Biochemist: A phenylalanine on a helix, with arginines nearby, marks this site on a Micromonospora Uma2-family endonuclease.

The target is: MTPSPTLGHQDIASLLWLWLRAHAPEHLRATQAVGVALDAKNTRQPDVLLRRADVRADRSLLQPEDVVLAVEVVSPGTRRIDRFAKPAEYAAAGIPFYWRIEQDPVHVYAYRLSDRLSLGGERQYELVADSAELIALAEPFEIKLPVAELTG

The starting minibinder is: DKEEKIKFFKEDLANYLQFAFGGGEDEEENLEKANFFVEQFRKTGDARKAFEAVYDKYSDDDDDEEKEDFIDVLEEKYNKEDGNGGIFDILLQ

Co-folded model of the target and the binder:
């Protein structure tokens, strides 16, 4: 059984969801606790995601083309394999943006799909920005996220 | 070109390893991890031993299950190249 998330993990994820919900443009919507069917046999549930706002409300599973950003918060219980397998899977599925959030201190790493494929011919992420203070990005929308917003 | 394939492999592995051990923002440090893999692989001829050496050097834990999973995934990832000129064969030339 997978260990439950820590309070710190849950606070970061919830505060990020709140910030994205308040700041994302009308065509995007922050969502938690919903799986993404990456392929026929592989479903993942990002800690936070940003999706198209026009996905039907009666859906309980998202397709990769519905998802703009997947976010993973790293906590003490995070397996090392999941640190690199999850971003590889999200990139292969074509999700345009991926964030990794480290703790103690809170540090956001923001990635986008690269123009270059991996050695195996798969899509992959490249780092765009990282900070423990302010994340400033033009995509997926104009973001100026003070990292302190994620710590309460 | 052999040298370009090796360079591409190192960049590919470094990109993948940037996630594994925390940090990851320093491209030079990520590339050093890939360089270390190649060094160890050339010494031993054994990809599993080389990935184990990377884990032992850069990981901050001694969890045998995590280490074995790390080795298994990366070996499988790079062993999927069938046909002429697999990267492990190229590295030993």
């Amino acid at each position: 059984m997978t260990p439950s998330p820590t309070l710190g993990h849950q606070d970061i994820a919830s505060l990020l969801w709140l910030w994205l919900r308040a700041h994302a443009p009308e065509h995007l919507r922050a969502t938690q606790a919903v799986g993404v069917a990456l392929d026929a046999k592989n479903t993942r549930q990002p800690d936070v995601l940003l999706r198209r706002a026009d996905v039907r409300a009666d859906r309980s599973l998202l397709q990769p083309e519905d998802v703009v950003l997947a976010v993973e918060v790293v906590s003490p219980g995070t397996r090392r394999i999941d640190r690199f397998a999850k971003p590889a899977e999200y990139a292969a599925a074509g999700i345009p943006f991926y964030w990794r959030i480290e703790q103690d201190p809170v540090h956001v790493y923001a990635y986008r799909l690269s123009d270059r494929l991996s050695l195996g011919g798969e899509r992959q992420y490249e780092l765009v920005a990282d900070s423990a203070e302010l994340i400033a990005l033009a995509e997926p929308f104009e973001i100026k996220l003070p990292v302190a917003e994620l710590t309460g | 070109d052999k040298e370009e394939k090796i360079k591409f492999f190192k960049e590919d592995l470094a990109n993948y390893l940037q996630f594994a051990f925390g940090g990851g923002e320093d491209e030079e440090e990520n590339l050093e991890k890939a360089n270390f893999f190649v060094e160890q692989f050339r010494k031993t001829g054994d990809a599993r031993k080389a990935f184990e050496a990377v884990y032992d050097k850069y990981s901050d834990d001694d969890d045998d299950e995590e280490k074995e999973d790390f080795i298994d995934v990366l070996e499988e990832k790079y062993n999927k190249e069938d046909g002429n000129g697999g990267i492990f064969d190229i590295l030993l030339q």

Structural biologist: Every structure and binding effect we discuss is inferred by computation, not measured.

Biochemist: Binder F19 nestles among target F84, P87, Y98 and Y111, while L74 has no stable partner. What does F19Y/L74Y do?

Structural biologist: Predicted affinity decreases. Y74 reaches target F84, but Y19 loses Y98; perhaps its hydroxyl suits that pocket poorly.

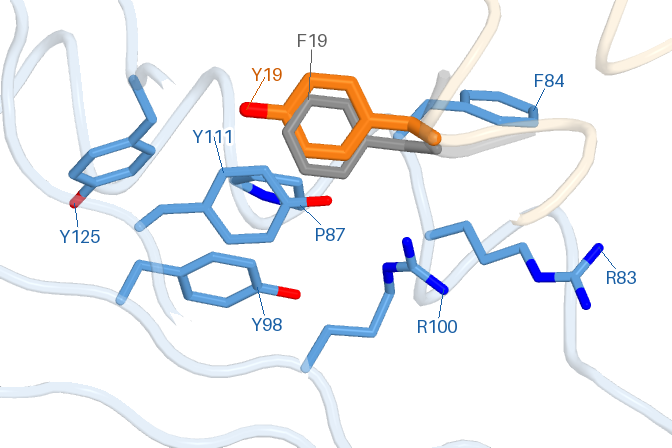
F19Y near target F84, Y98 and Y111, with the old side chain gray, the new orange and the target blue. These views use one predicted model apiece and draw its polar contacts as dashes; a bond that most other predictions lack is treated as absent in the text.

Biochemist: And F70Y/Y78N/E81D? Binder F70 touches target F84, and the other two touch L119.

Structural biologist: It is expected to hurt badly. No reliable binding mode emerges, possibly because greater polarity weakens both hydrophobic patches.

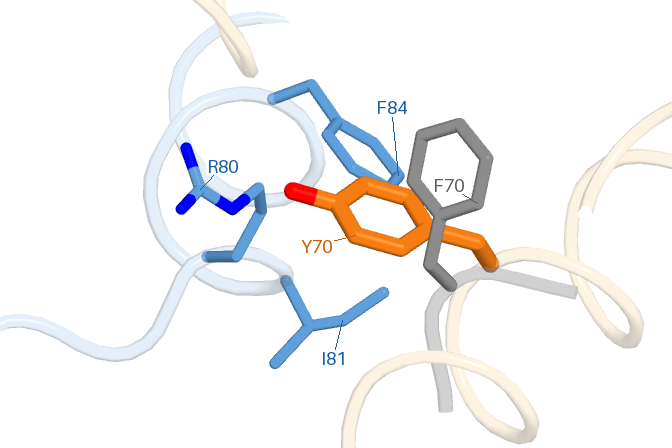
F70Y overlaid on the earlier pose, near target R80, I81 and F84.

Biochemist: Binder E66 contacts target R79 and the R80 backbone; D69 grazes R79 and I81. What about E66R/D69A?

Structural biologist: That design is far inferior by the score, and its placement is uncertain. Adding positive charge beside target arginines probably causes repulsion.

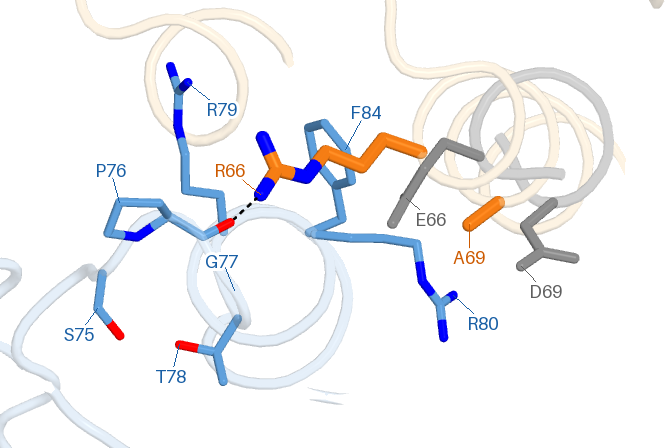
E66R/D69A near target R79 and R80.

Biochemist: G23D/D61Q changes a glycine whose backbone bonds to target R100 and an aspartate paired with target R80. The result?

Structural biologist: Predicted affinity decreases sharply, leaving no trustworthy pose. Losing a salt bridge or loop flexibility could be responsible.

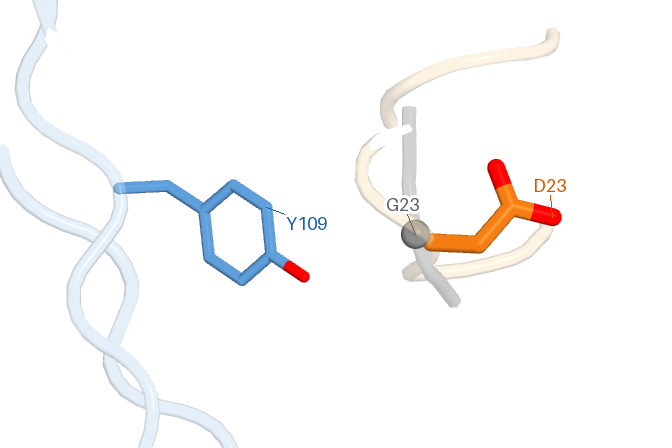
G23D beside target Y109.

Biochemist: How about G23Y/Y55A/D60R? Besides that glycine, it replaces a ring against target R80 and another salt bridge to it.

Structural biologist: It is predicted to be damaging. Y23 meets target E102, but A55 and R60 abandon R80, and a new bridge from binder D62 apparently cannot compensate.

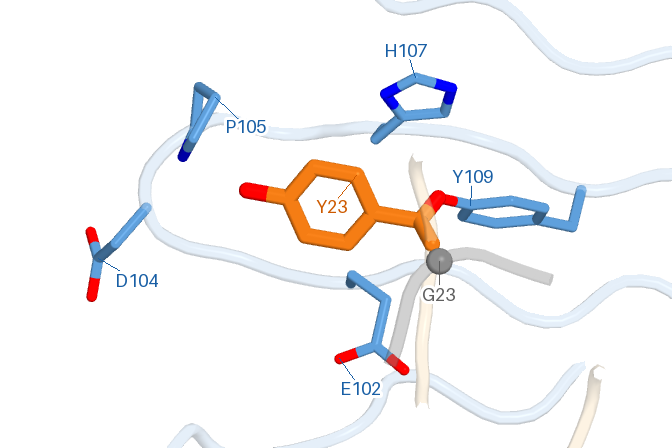
G23Y near target E102 and Y109.

Biochemist: D61Q/V73W alters an R80 partner again, plus a valine resting on target I81 and F84. How does it fare?

Structural biologist: It is inferior by the score. W73 additionally reaches target A85 and A88, while Q61 only brushes P76. The extra packing may not repay the lost salt bridge.

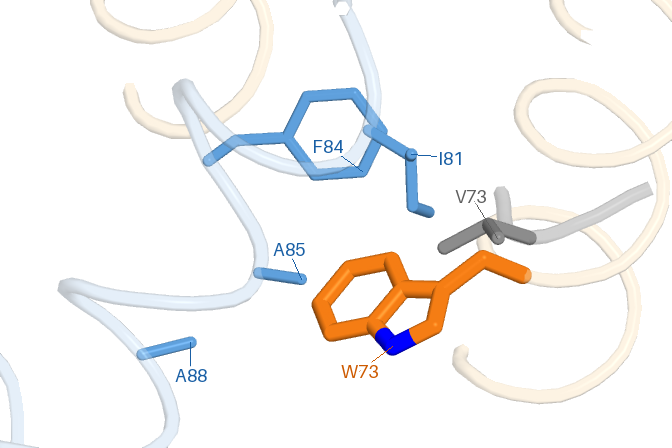
V73W with target I81, F84, A85 and A88.

Biochemist: Binder F9 lies against target L119, and Y55 against R80. What happens with F9L/Y55Q?

Structural biologist: The pair is expected to hurt. L9 retains its partner, but Q55 disengages and the binder shifts, suggesting the aromatic rings help seat it.

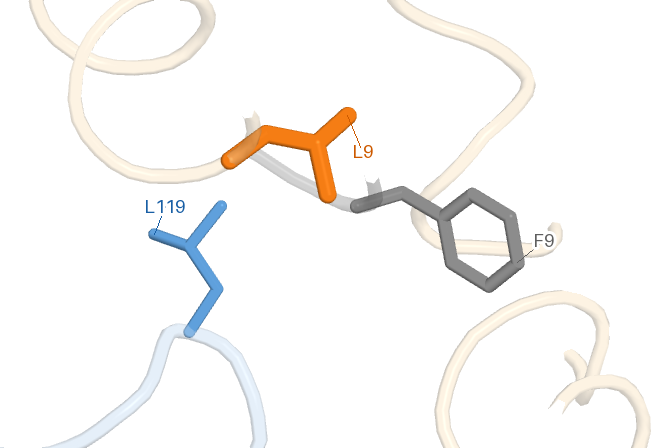
F9L beside target L119.

Biochemist: And F9I/G23A/D60E, where the originals contact target L119, R100 and R80, respectively?

Structural biologist: Predicted affinity decreases greatly, so the start remains the running best. Without a dependable pose, contacts cannot explain why.

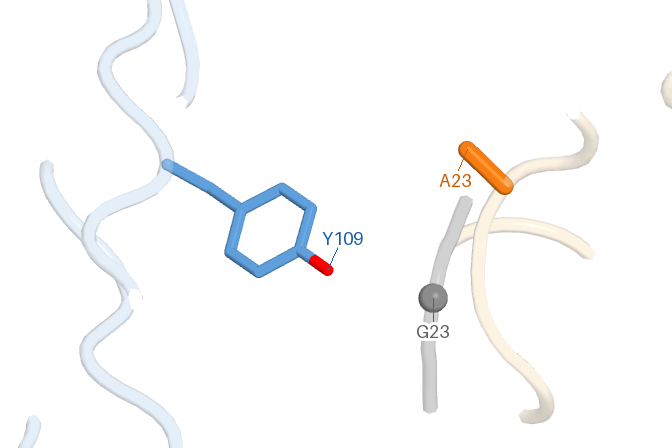
G23A overlaid on the earlier pose, beside target Y109.

Biochemist: Binder Y16 touches target F84, while Q18 skims R100, Y111, Y125 and L127. What of Y16I/Q18H?

Structural biologist: Predicted affinity increases, making this the running best. H18 lies against target Y111 and hydrogen-bonds to it. I16 keeps target F84, which binder L74 now reaches too. Either mutation could be improving the fit.

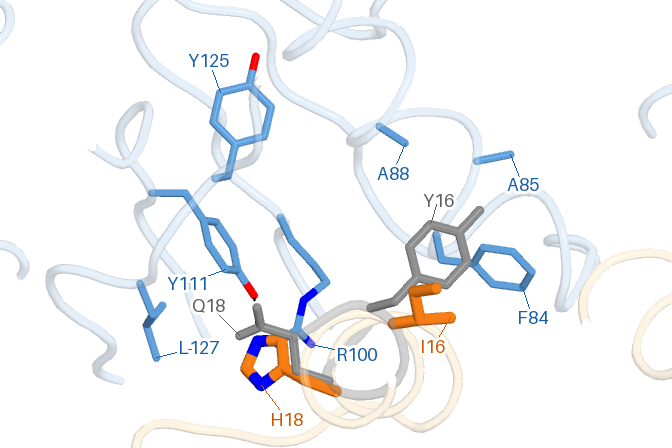
Y16I/Q18H near target F84, R100 and Y111.

Biochemist: From there, what does F19I/E25K/N84Q do? F19 fills its pocket, E25 touches target L127 near D130, and N84 grazes target L119.

Structural biologist: It is predicted to be very damaging. K25 meets target D130 and Q84 has no lasting partner. I19 contacts target R83, F84 and Y111 but loses P87 and Y98, perhaps lacking the reach.

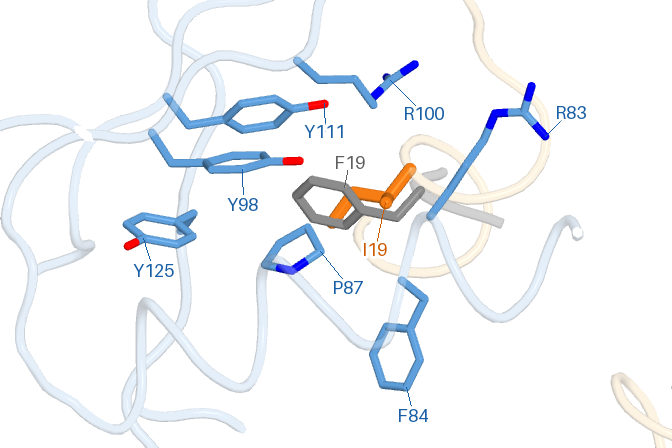
F19I amid target F84, P87, Y98 and Y111.

Biochemist: A20E/N84G changes that asparagine again, and an alanine that touches target F84 and bonds through its backbone to R80. What follows?

Structural biologist: The design is far inferior by the score and cannot be placed reliably. Glutamate may be too large and charged for the alanine's niche.

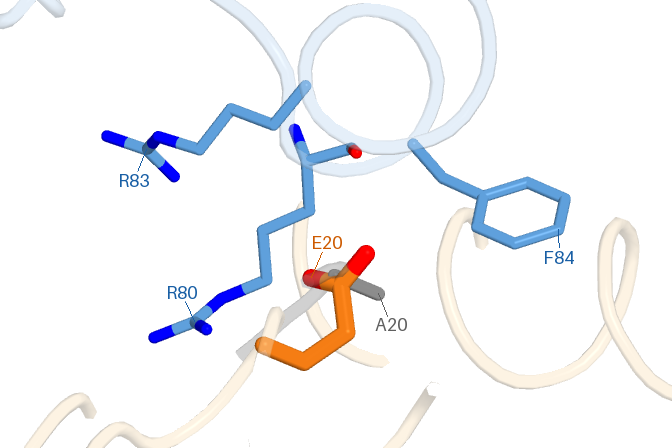
A20E near target R80, R83 and F84.

Biochemist: What about H18Q/F19M, replacing the histidine on target Y111 and the pocket phenylalanine?

Structural biologist: It is predicted to be tolerated, scoring about level, and the running best stands. Q18 also bonds to target Y111, while M19 keeps F84, P87 and Y111. Flexible methionine seems a reasonable substitute for the ring.

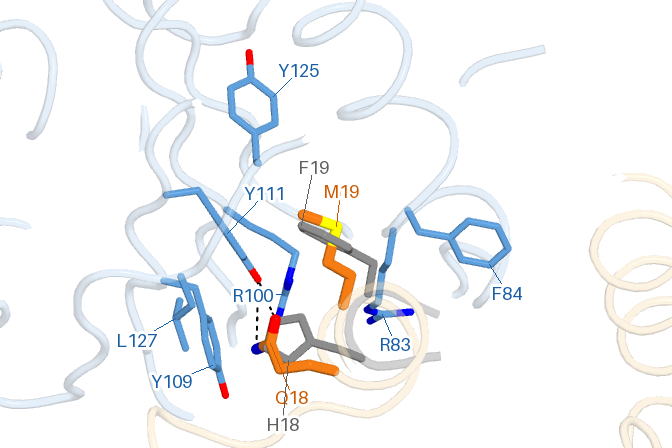
H18Q/F19M near target F84 and Y111.

Biochemist: Binder V73 contacts target I81 and F84, and binder E81 contacts L119. How does V73R/E81P compare?

Structural biologist: It is expected to hurt. R73 keeps only target F84, and P81 loses contact. Proline may also disturb the binder's helix.

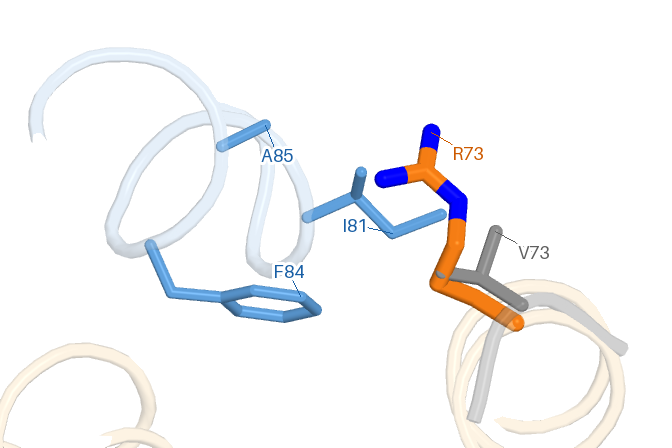
V73R with target I81, F84 and A85.

Biochemist: And E11Y/I16M? E11 forms a salt bridge with target R116, and I16 sits on F84.

Structural biologist: Predicted affinity decreases steeply. M16 still touches target F84, whereas Y11 finds no stable partner, so the missing bridge is the likelier cause.

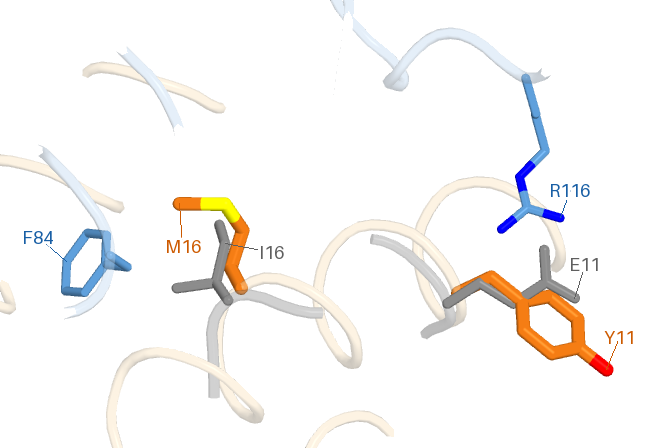
E11Y/I16M with target F84 and R116.

Biochemist: Consider E25D/F70L/E81I. E25 lies by target L127 and D130, F70 now only brushes target R80, I81 and F84, and E81 touches target L119.

Structural biologist: This design is superior by the score and becomes the running best. L70 settles against all three neighbors, and binder I81 covers target L119 and G120. D25 remains near the like-charged target D130, so better hydrophobic packing is the probable gain, though no mutation is isolated.

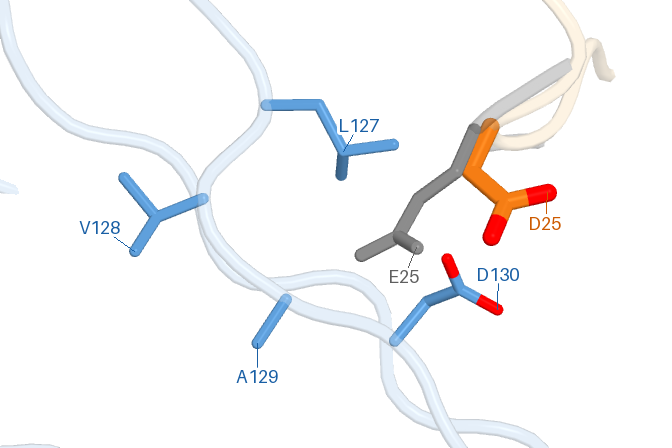
E25D near target L127 and D130.

Biochemist: Which design is best overall?

Structural biologist: The one carrying Y16I/Q18H/E25D/F70L/E81I, which is far superior to the start by the score and has a confidently modelled interface.

Its sequence is: DKEEKIKFFKEDLANILHFAFGGGDDEEENLEKANFFVEQFRKTGDARKAFEAVYDKYSDDDDDEEKEDLIDVLEEKYNKIDGNGGIFDILLQ

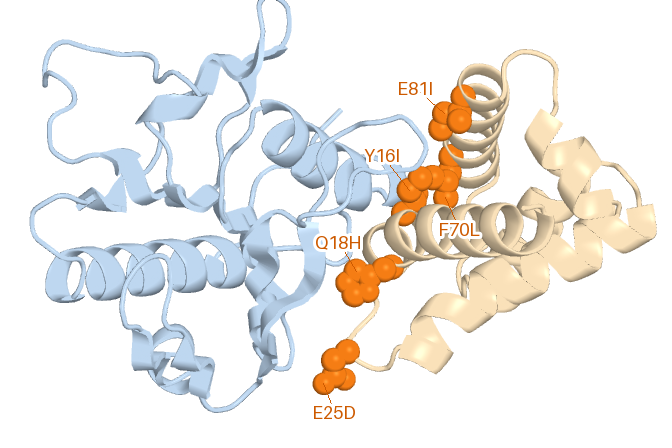
The final complex, with the target pale blue, the binder pale orange and changed side chains as orange spheres.

Biochemist: So what does this target want from a binder?

Structural biologist: The predictions favor hydrophobic packing around target F84, from binder I16, a small A20, L70 and V73, with phenylalanine or perhaps methionine at 19. Target L119 takes binder F8, F9 and I81, and target Y111 suits a hydrogen-bonding side chain at 18. Acids belong near the target's arginines: E11 for R116, and D61 and E66 around R80, alongside the ring of Y55.

Because the mutations come in groups, individual lessons are tentative. Still, the predictions argue against removing those acids or Y55, putting tyrosine or isoleucine at 19, adding charge at 20 or 73, and replacing the loop's G23.